Engineer: The target is a DUF4352 domain-containing protein from Apiospora.

Target sequence: MLFKPLALLAVALGAIYAYGKGISGLPIVRVKDSAYLTNITSVPSGFPIQNVTFSCVSERRTLTASSTPQGNTTAATSFFAFKKDTGLATFTEAEDDASAMTTGYIFFGNALFVDMNKHMEAKWVAIPVEVDGQSLFQIGWNVTTAGTIPILLNTKAPMHQ

Starting minibinder: SLRLELIRVLRIFLAGPKDPEEREEGYKEFKEDWDEALEEEKDLDEFLKEFEEVAEEYDKELQ

Computed backbone of the complex, before any changes:
Amino acid sequence: MLFKPLALLAVALGAIYAYGKGISGLPIVRVKDSAYLTNITSVPSGFPIQNVTFSCVSERRTLTASSTPQGNTTAATSFFAFKKDTGLATFTEAEDDASAMTTGYIFFGNALFVDMNKHMEAKWVAIPVEVDGQSLFQIGWNVTTAGTIPILLNTKAPMHQ
Amino acid sequence: SLRLELIRVLRIFLAGPKDPEEREEGYKEFKEDWDEALEEEKDLDEFLKEFEEVAEEYDKELQ
Repeated sequence: MLFKPLALLAVALGAIYAYGKGISGLPIVRVKDSAYLTNITSVPSGFPIQNVTFSCVSERRTLTASSTPQGNTTAATSFFAFKKDTGLATFTEAEDDASAMTTGYIFFGNALFVDMNKHMEAKWVAIPVEVDGQSLFQIGWNVTTAGTIPILLNTKAPMHQ
Repeated sequence: SLRLELIRVLRIFLAGPKDPEEREEGYKEFKEDWDEALEEEKDLDEFLKEFEEVAEEYDKELQ
């Protein structure tokens, strides 16, 4: 019997949106290596926001992100993660980045969870920040700084932008 | 447990959309997606009652 390798099937998700108090379906975007929430139309033209298209591979429990760096025509791929020390969401080129949680991502329906020792948790927060004069939300995991807003990350797009 | 986490997630979602139609559609999607997983919960009827109360609470707050 011939060996037939199991094909890794990536499921295209498109954008991922945040919902919470005062947050009515903001897409995840990338600025440099960090994950933020804003509509691209809510920032000045030329602000270095990259739209992000997500895919998941259930066997690896990874969440891959495709975005196009400013000035390029070809998308680059990275892994969505959060830093173990700060909880801040990031995009990393290394699936085995020891400083970040790059695995454990599970969708239950359209909602994004993390498998924490056989417990599904969704401890996402929006952190109000300023980046180059723009008020944005940065995404964190289990960050308890004052002013953070609990959010759900969901593949369902808002009906109204 | 799973039940408590799902209720918390529902509360977080329902605080976002301002359009009642969007909240209702989202509520239905959560319920449909989670029914099979929740069939293994011992007190499914109690969960569904709590789930509906949370959704109704947010509908009232947005009028």

Analyst: All structures and outcomes here are computed predictions, not measurements.

Engineer: Is the binder's V9W/E22I variant expected to keep, gain or lose binding?

Analyst: It is predicted to lose a great deal. Binder V9 sits against target F113 and L152, while binder E22 hydrogen-bonds to the target's M159 backbone. The variant cannot be placed reliably. Tryptophan may overfill valine's space, and isoleucine's side chain cannot hydrogen-bond, so either could be responsible. The start remains the current lead.

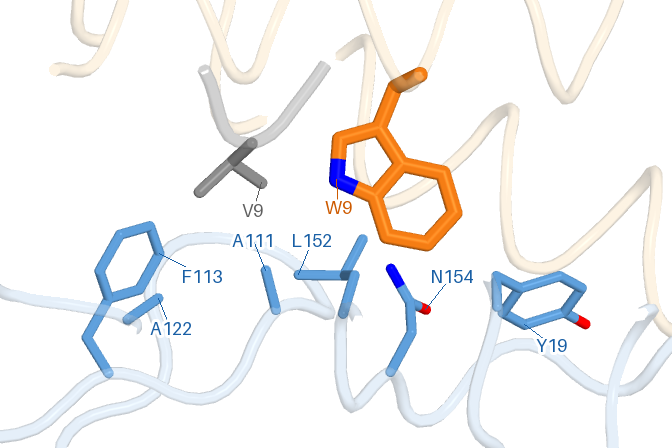
V9W overlaid on the earlier pose near target F113 and L152, with the old side chain gray, the new one orange and target residues blue. Only one of the repeated predictions is pictured each time, with dashes for its possible hydrogen bonds; the description keeps to bonds found in a majority of the models.

Engineer: Would L6F/P17V make the binder better?

Analyst: Probably yes, by a wide margin, and it becomes the current lead. In the binder's first helix, F6 meets target F108 and F113 as leucine did, and its ring may fit these aromatics more fully. In the binder's loop, V17 keeps proline's contact with target Y19. Binder L2 also reaches target F108 now. Neither edit can take sole credit.

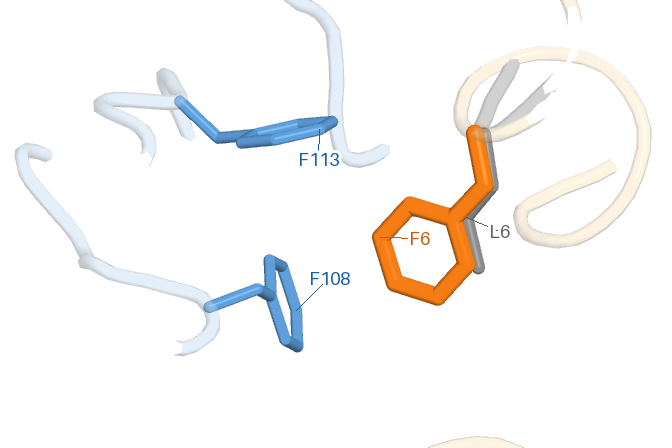
L6F beside target F108 and F113.

Engineer: What would you expect D35A/E36K to do to binding strength?

Analyst: I would expect much stronger binding, so both edits carry forward. Neither position, in the binder's second helix, has a lasting target contact before or after, so contacts don't explain this. Alanine favors helices, and replacing two acids may ease repulsion within a very acidic binder.

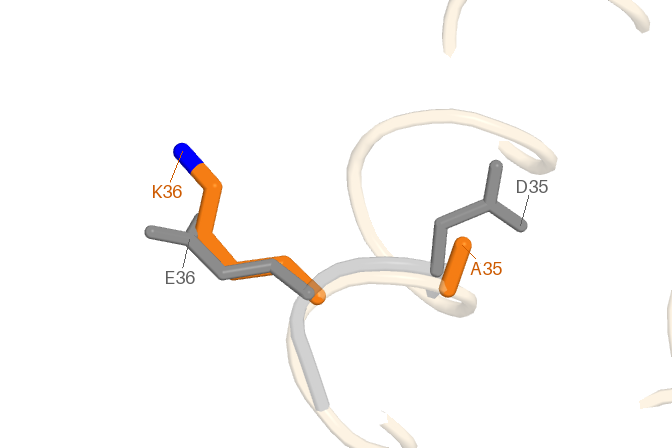
D35A/E36K, with no target residue close enough to draw.

Engineer: What's the predicted effect of F30D/D33G on binding?

Analyst: Neutral. Binder position 30 trades packing against target L152 for hydrogen bonds to target N154 and the N110 backbone, while binder G33 only grazes target G109, where aspartate rested. The new polar bonds may offset the lost packing. Neither edit is kept.

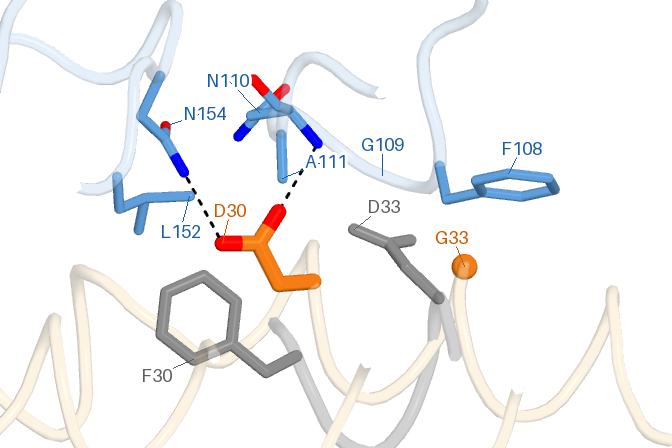
F30D/D33G near target G109, N110, L152 and N154.

Engineer: Would the binder bind better or worse after E5K/I12V?

Analyst: Neither; predicted binding is similar, and the current lead stays. Binder position 5 gains a salt bridge with target E121 and moves its hydrogen bond from the target's A122 backbone to that of M120. Binder R8 also loses its bond to target A122, so gains and losses may cancel. Binder V12, though smaller, still covers target P150, I151 and L152.

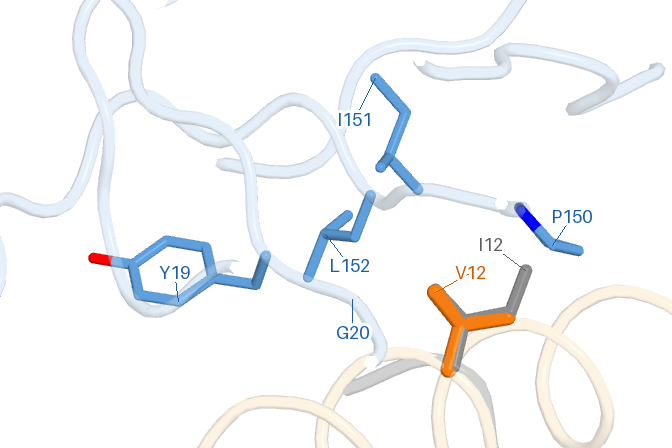
I12V beside target P150, I151 and L152.

Engineer: Imagine the current lead changed only by E25Y/W34V. How would its affinity compare?

Analyst: Its predicted affinity is far lower. Binder W34 both lies against target F108 and hydrogen-bonds to its backbone. Valine keeps some packing but lacks the indole NH for that bond. Binder position 25 leaves target M159 and merely brushes K156, and binder L2 loses target F108. Either edit could contribute, and both are dropped.

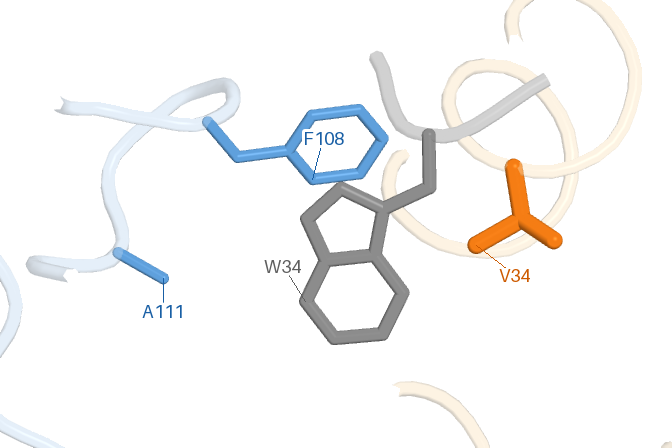
W34V near target F108 and A111.

Engineer: Should F6D/V17W keep, gain or lose binding?

Analyst: It is expected to lose heavily, and is set aside. No dependable bound arrangement emerges. Aspartate would put a charge where binder F6 meets the nonpolar rings of target F108 and F113, and tryptophan may be too bulky for binder V17's place beside target Y19.

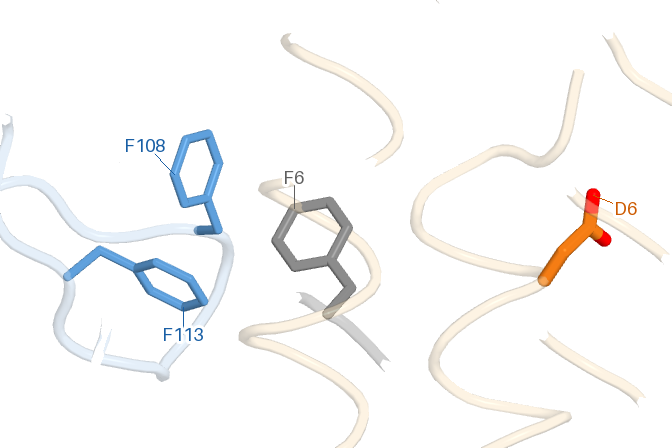
F6D overlaid on the earlier pose beside target F108 and F113.

Engineer: Would L2V/V17L improve the binder?

Analyst: Probably not; it looks far worse, so the current lead holds. Binder L2 spans target F108 and M120, whereas the shorter valine holds neither steadily. Binder L17 still meets target Y19, but binder W34 loses its hydrogen bond to target F108. Lost reach at position 2 is a plausible cause, though this round doesn't isolate it.

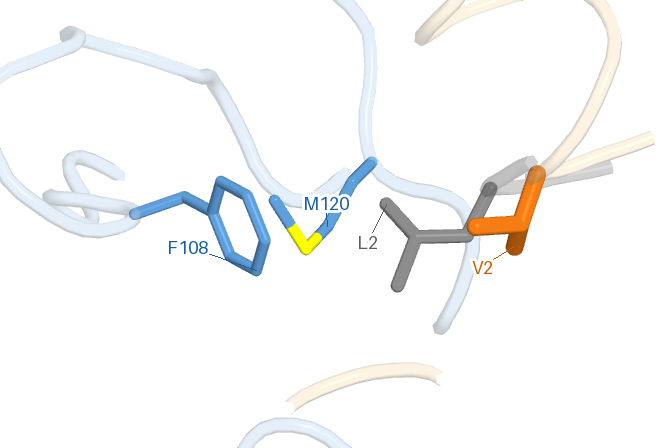
L2V near target F108 and M120.

Engineer: What, if anything, should L2F/E25G do to binding strength?

Analyst: It is predicted to weaken it, and isn't kept. Binder F2 retains leucine's partners, target F108 and M120. Binder G25 gives up target M159 and hardly reaches K156. Glycine may also loosen the second helix, although a poorer fit of phenylalanine cannot be excluded.

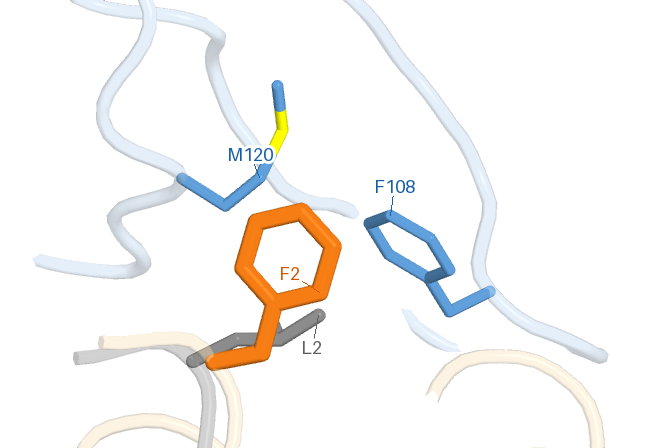
L2F near target F108 and M120.

Engineer: In brief, what's the modelled effect of F30K/D33E on binding?

Analyst: Strongly negative, so both edits are discarded. Binder K30 leaves target L152 and hydrogen-bonds to target N154 and the G109 backbone, while binder E33 stays against G109. The F30D variant lost the same packing without penalty, so that loss alone seems insufficient. Lysine's length or positive charge may suit this spot poorly.

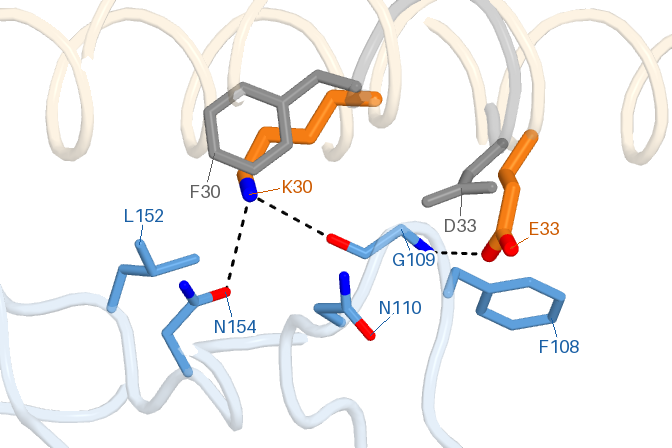
F30K/D33E near target G109, L152 and N154.

Engineer: Would binding be better or worse after G16A/F30L?

Analyst: Neither; it is expected to be similar. Binder A16 keeps its backbone hydrogen bond to target S24 and adds packing against Y19 and G20. Meanwhile, binder L30 loses target L152 and only skims N154, and binder A15 slips off target K21. These changes may balance, and the current lead stands.

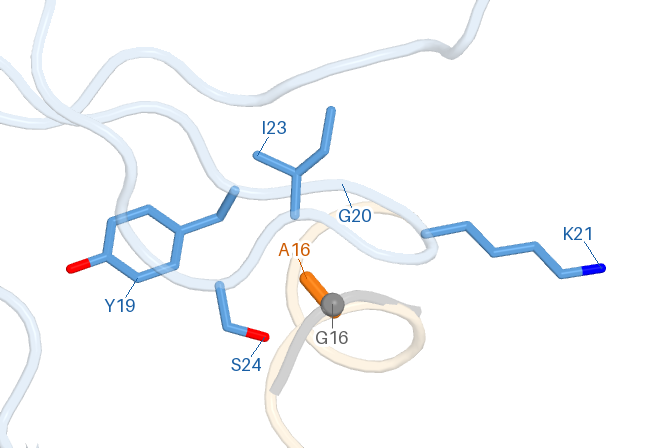
G16A beside target Y19, G20 and S24.

Engineer: Picture the current lead with F13R/E22D. How would its affinity compare?

Analyst: Far lower, by prediction, so it goes no further. The variant has no trustworthy placement. Arginine would bring a charge to where binder F13 meets the hydrophobic target L152. Aspartate, being shorter than binder E22, might also fail to reach the target's M159 backbone.

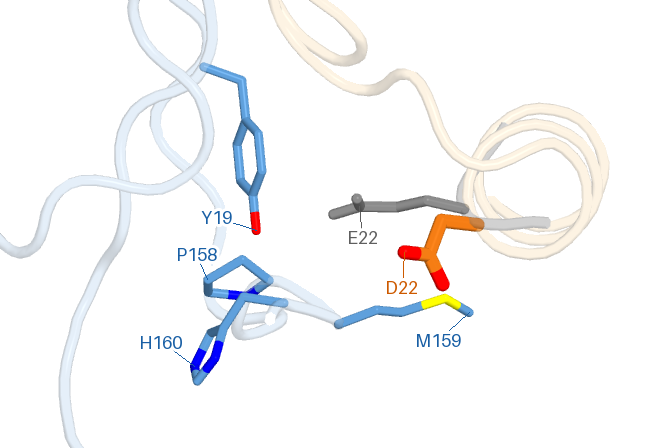
E22D overlaid on the earlier pose near target P158, M159 and H160.

Engineer: Is A15W/G16Y likely to keep, gain or lose binding?

Analyst: A large loss is predicted, and the current lead stays. Binder A15 rests on target K21, and the backbone of binder G16 bonds to target S24. Two large rings may block this close approach at the end of the first helix, but the variant's position is too uncertain to confirm that.

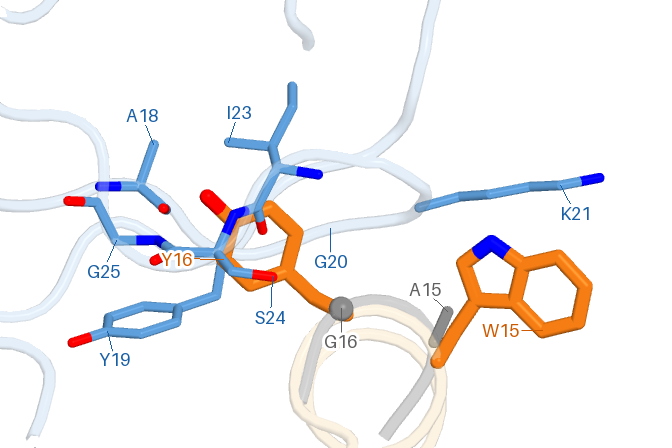
A15W/G16Y overlaid on the earlier pose near target Y19, K21 and S24.

Engineer: Would E22Y/D33L make a better binder?

Analyst: Probably not; it looks much worse and is dropped. The edits replace binder E22, which bonds to the target's M159 backbone, and binder D33, which lies against target G109. No reliable complex is predicted, as with the earlier replacements of E22. That suggests glutamate matters there, although each came with another edit.

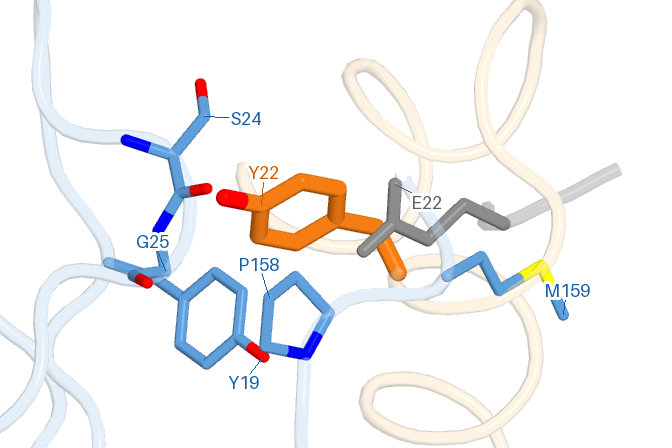
E22Y overlaid on the earlier pose near target Y19, P158 and M159.

Engineer: What do you expect G16A/D33E to do to binding strength?

Analyst: I expect essentially nothing, and neither edit is adopted. Binder A16 again adds target Y19 and G20 while holding S24, and binder E33 preserves the contact with target G109. Since D33E is tolerated here, F30K becomes the likelier cause of the F30K/D33E result.

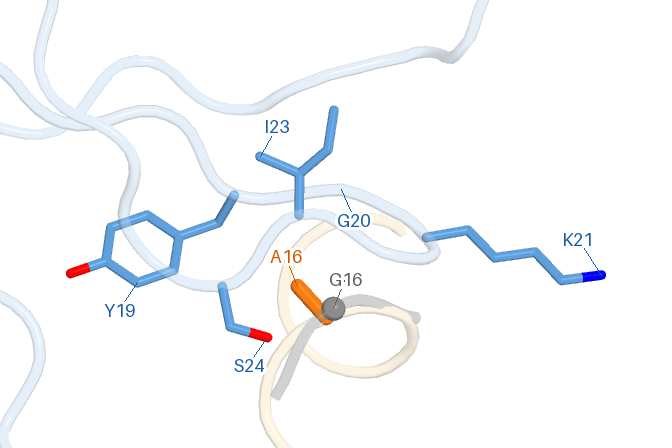
G16A near target Y19, G20 and S24.

Engineer: What's the predicted effect of E46T/Y58S on binding?

Analyst: Positive, making this the current lead. Both positions lie in the binder's third helix, and neither engages the target consistently before or after. The contacts offer no explanation, though an indirect effect on the helical bundle is possible.

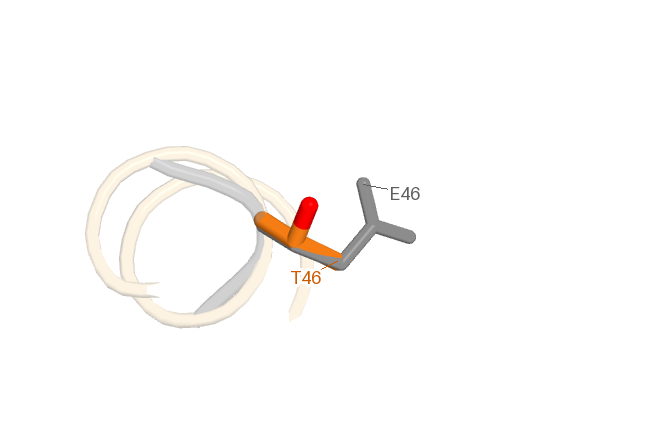
E46T, with no target residue close enough to draw.

Engineer: Would it bind better or worse after A15H/W34L?

Analyst: Much worse, according to the prediction, so neither edit stays. Binder H15 still meets target K21, but binder L34 loses both tryptophan's packing and its hydrogen bond at target F108. Binder E5 also lets go of target F113 and A122. Together with the W34V round, this points toward tryptophan as an anchor, though neither round changes it alone.

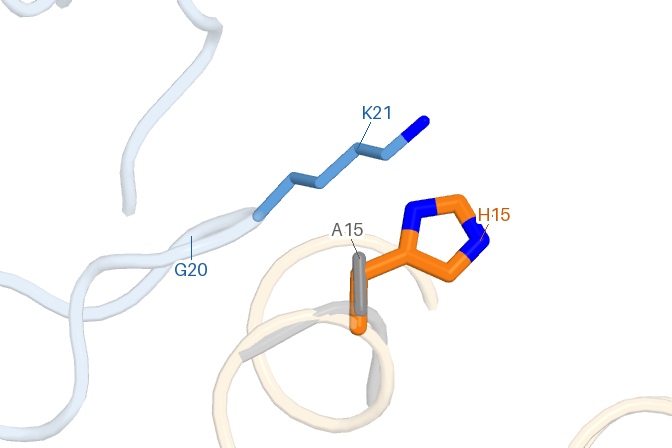
A15H beside target G20 and K21.

Engineer: Which design ranks best overall?

Analyst: The one carrying L6F/P17V/D35A/E36K/E46T/Y58S. It ranks far above the start, with a confidently predicted interface.

Its sequence: SLRLEFIRVLRIFLAGVKDPEEREEGYKEFKEDWAKALEEEKDLDTFLKEFEEVAEESDKELQ

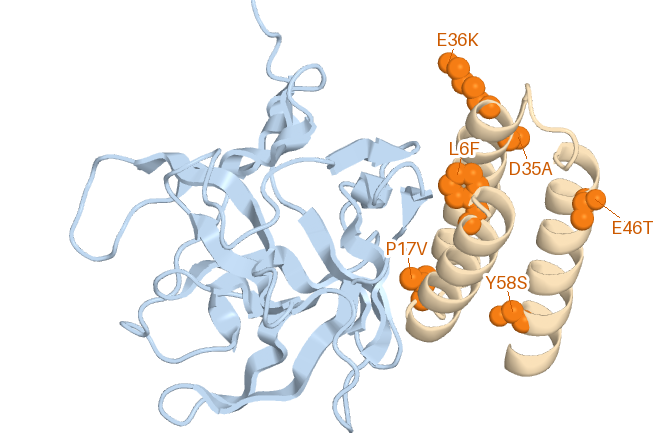
The whole final complex, with the target pale blue, the binder pale orange and side chains that differ from the start as orange spheres.

Engineer: What does this target want from a binder?

Analyst: The predictions favor a hydrophobic face fitted to the target's strands. Binder L2, F6, V9 and W34 cover the target patch of F108, F113 and M120, with tryptophan also supplying a hydrogen bond. Binder I12 and F13 gather around target L152, and binder V17 meets target Y19. Along the target's loops, the favored side chains are acidic: binder D19 bonds to target H160, binder E22 to the target's M159 backbone, and binder E25 and E29 pair with target K156. Away from the interface, fewer acids may help.

In the pairs tried, the binder tolerates K5, V12, A16, D30 or L30, and G33 or E33. Because edits come paired, the warnings are inferences. On the binder, the predictions favor avoiding charge at 6 and 13, lysine at 30, large rings at 9, 15 and 16, a shorter side chain at 2, and replacement of E22, E25 or W34.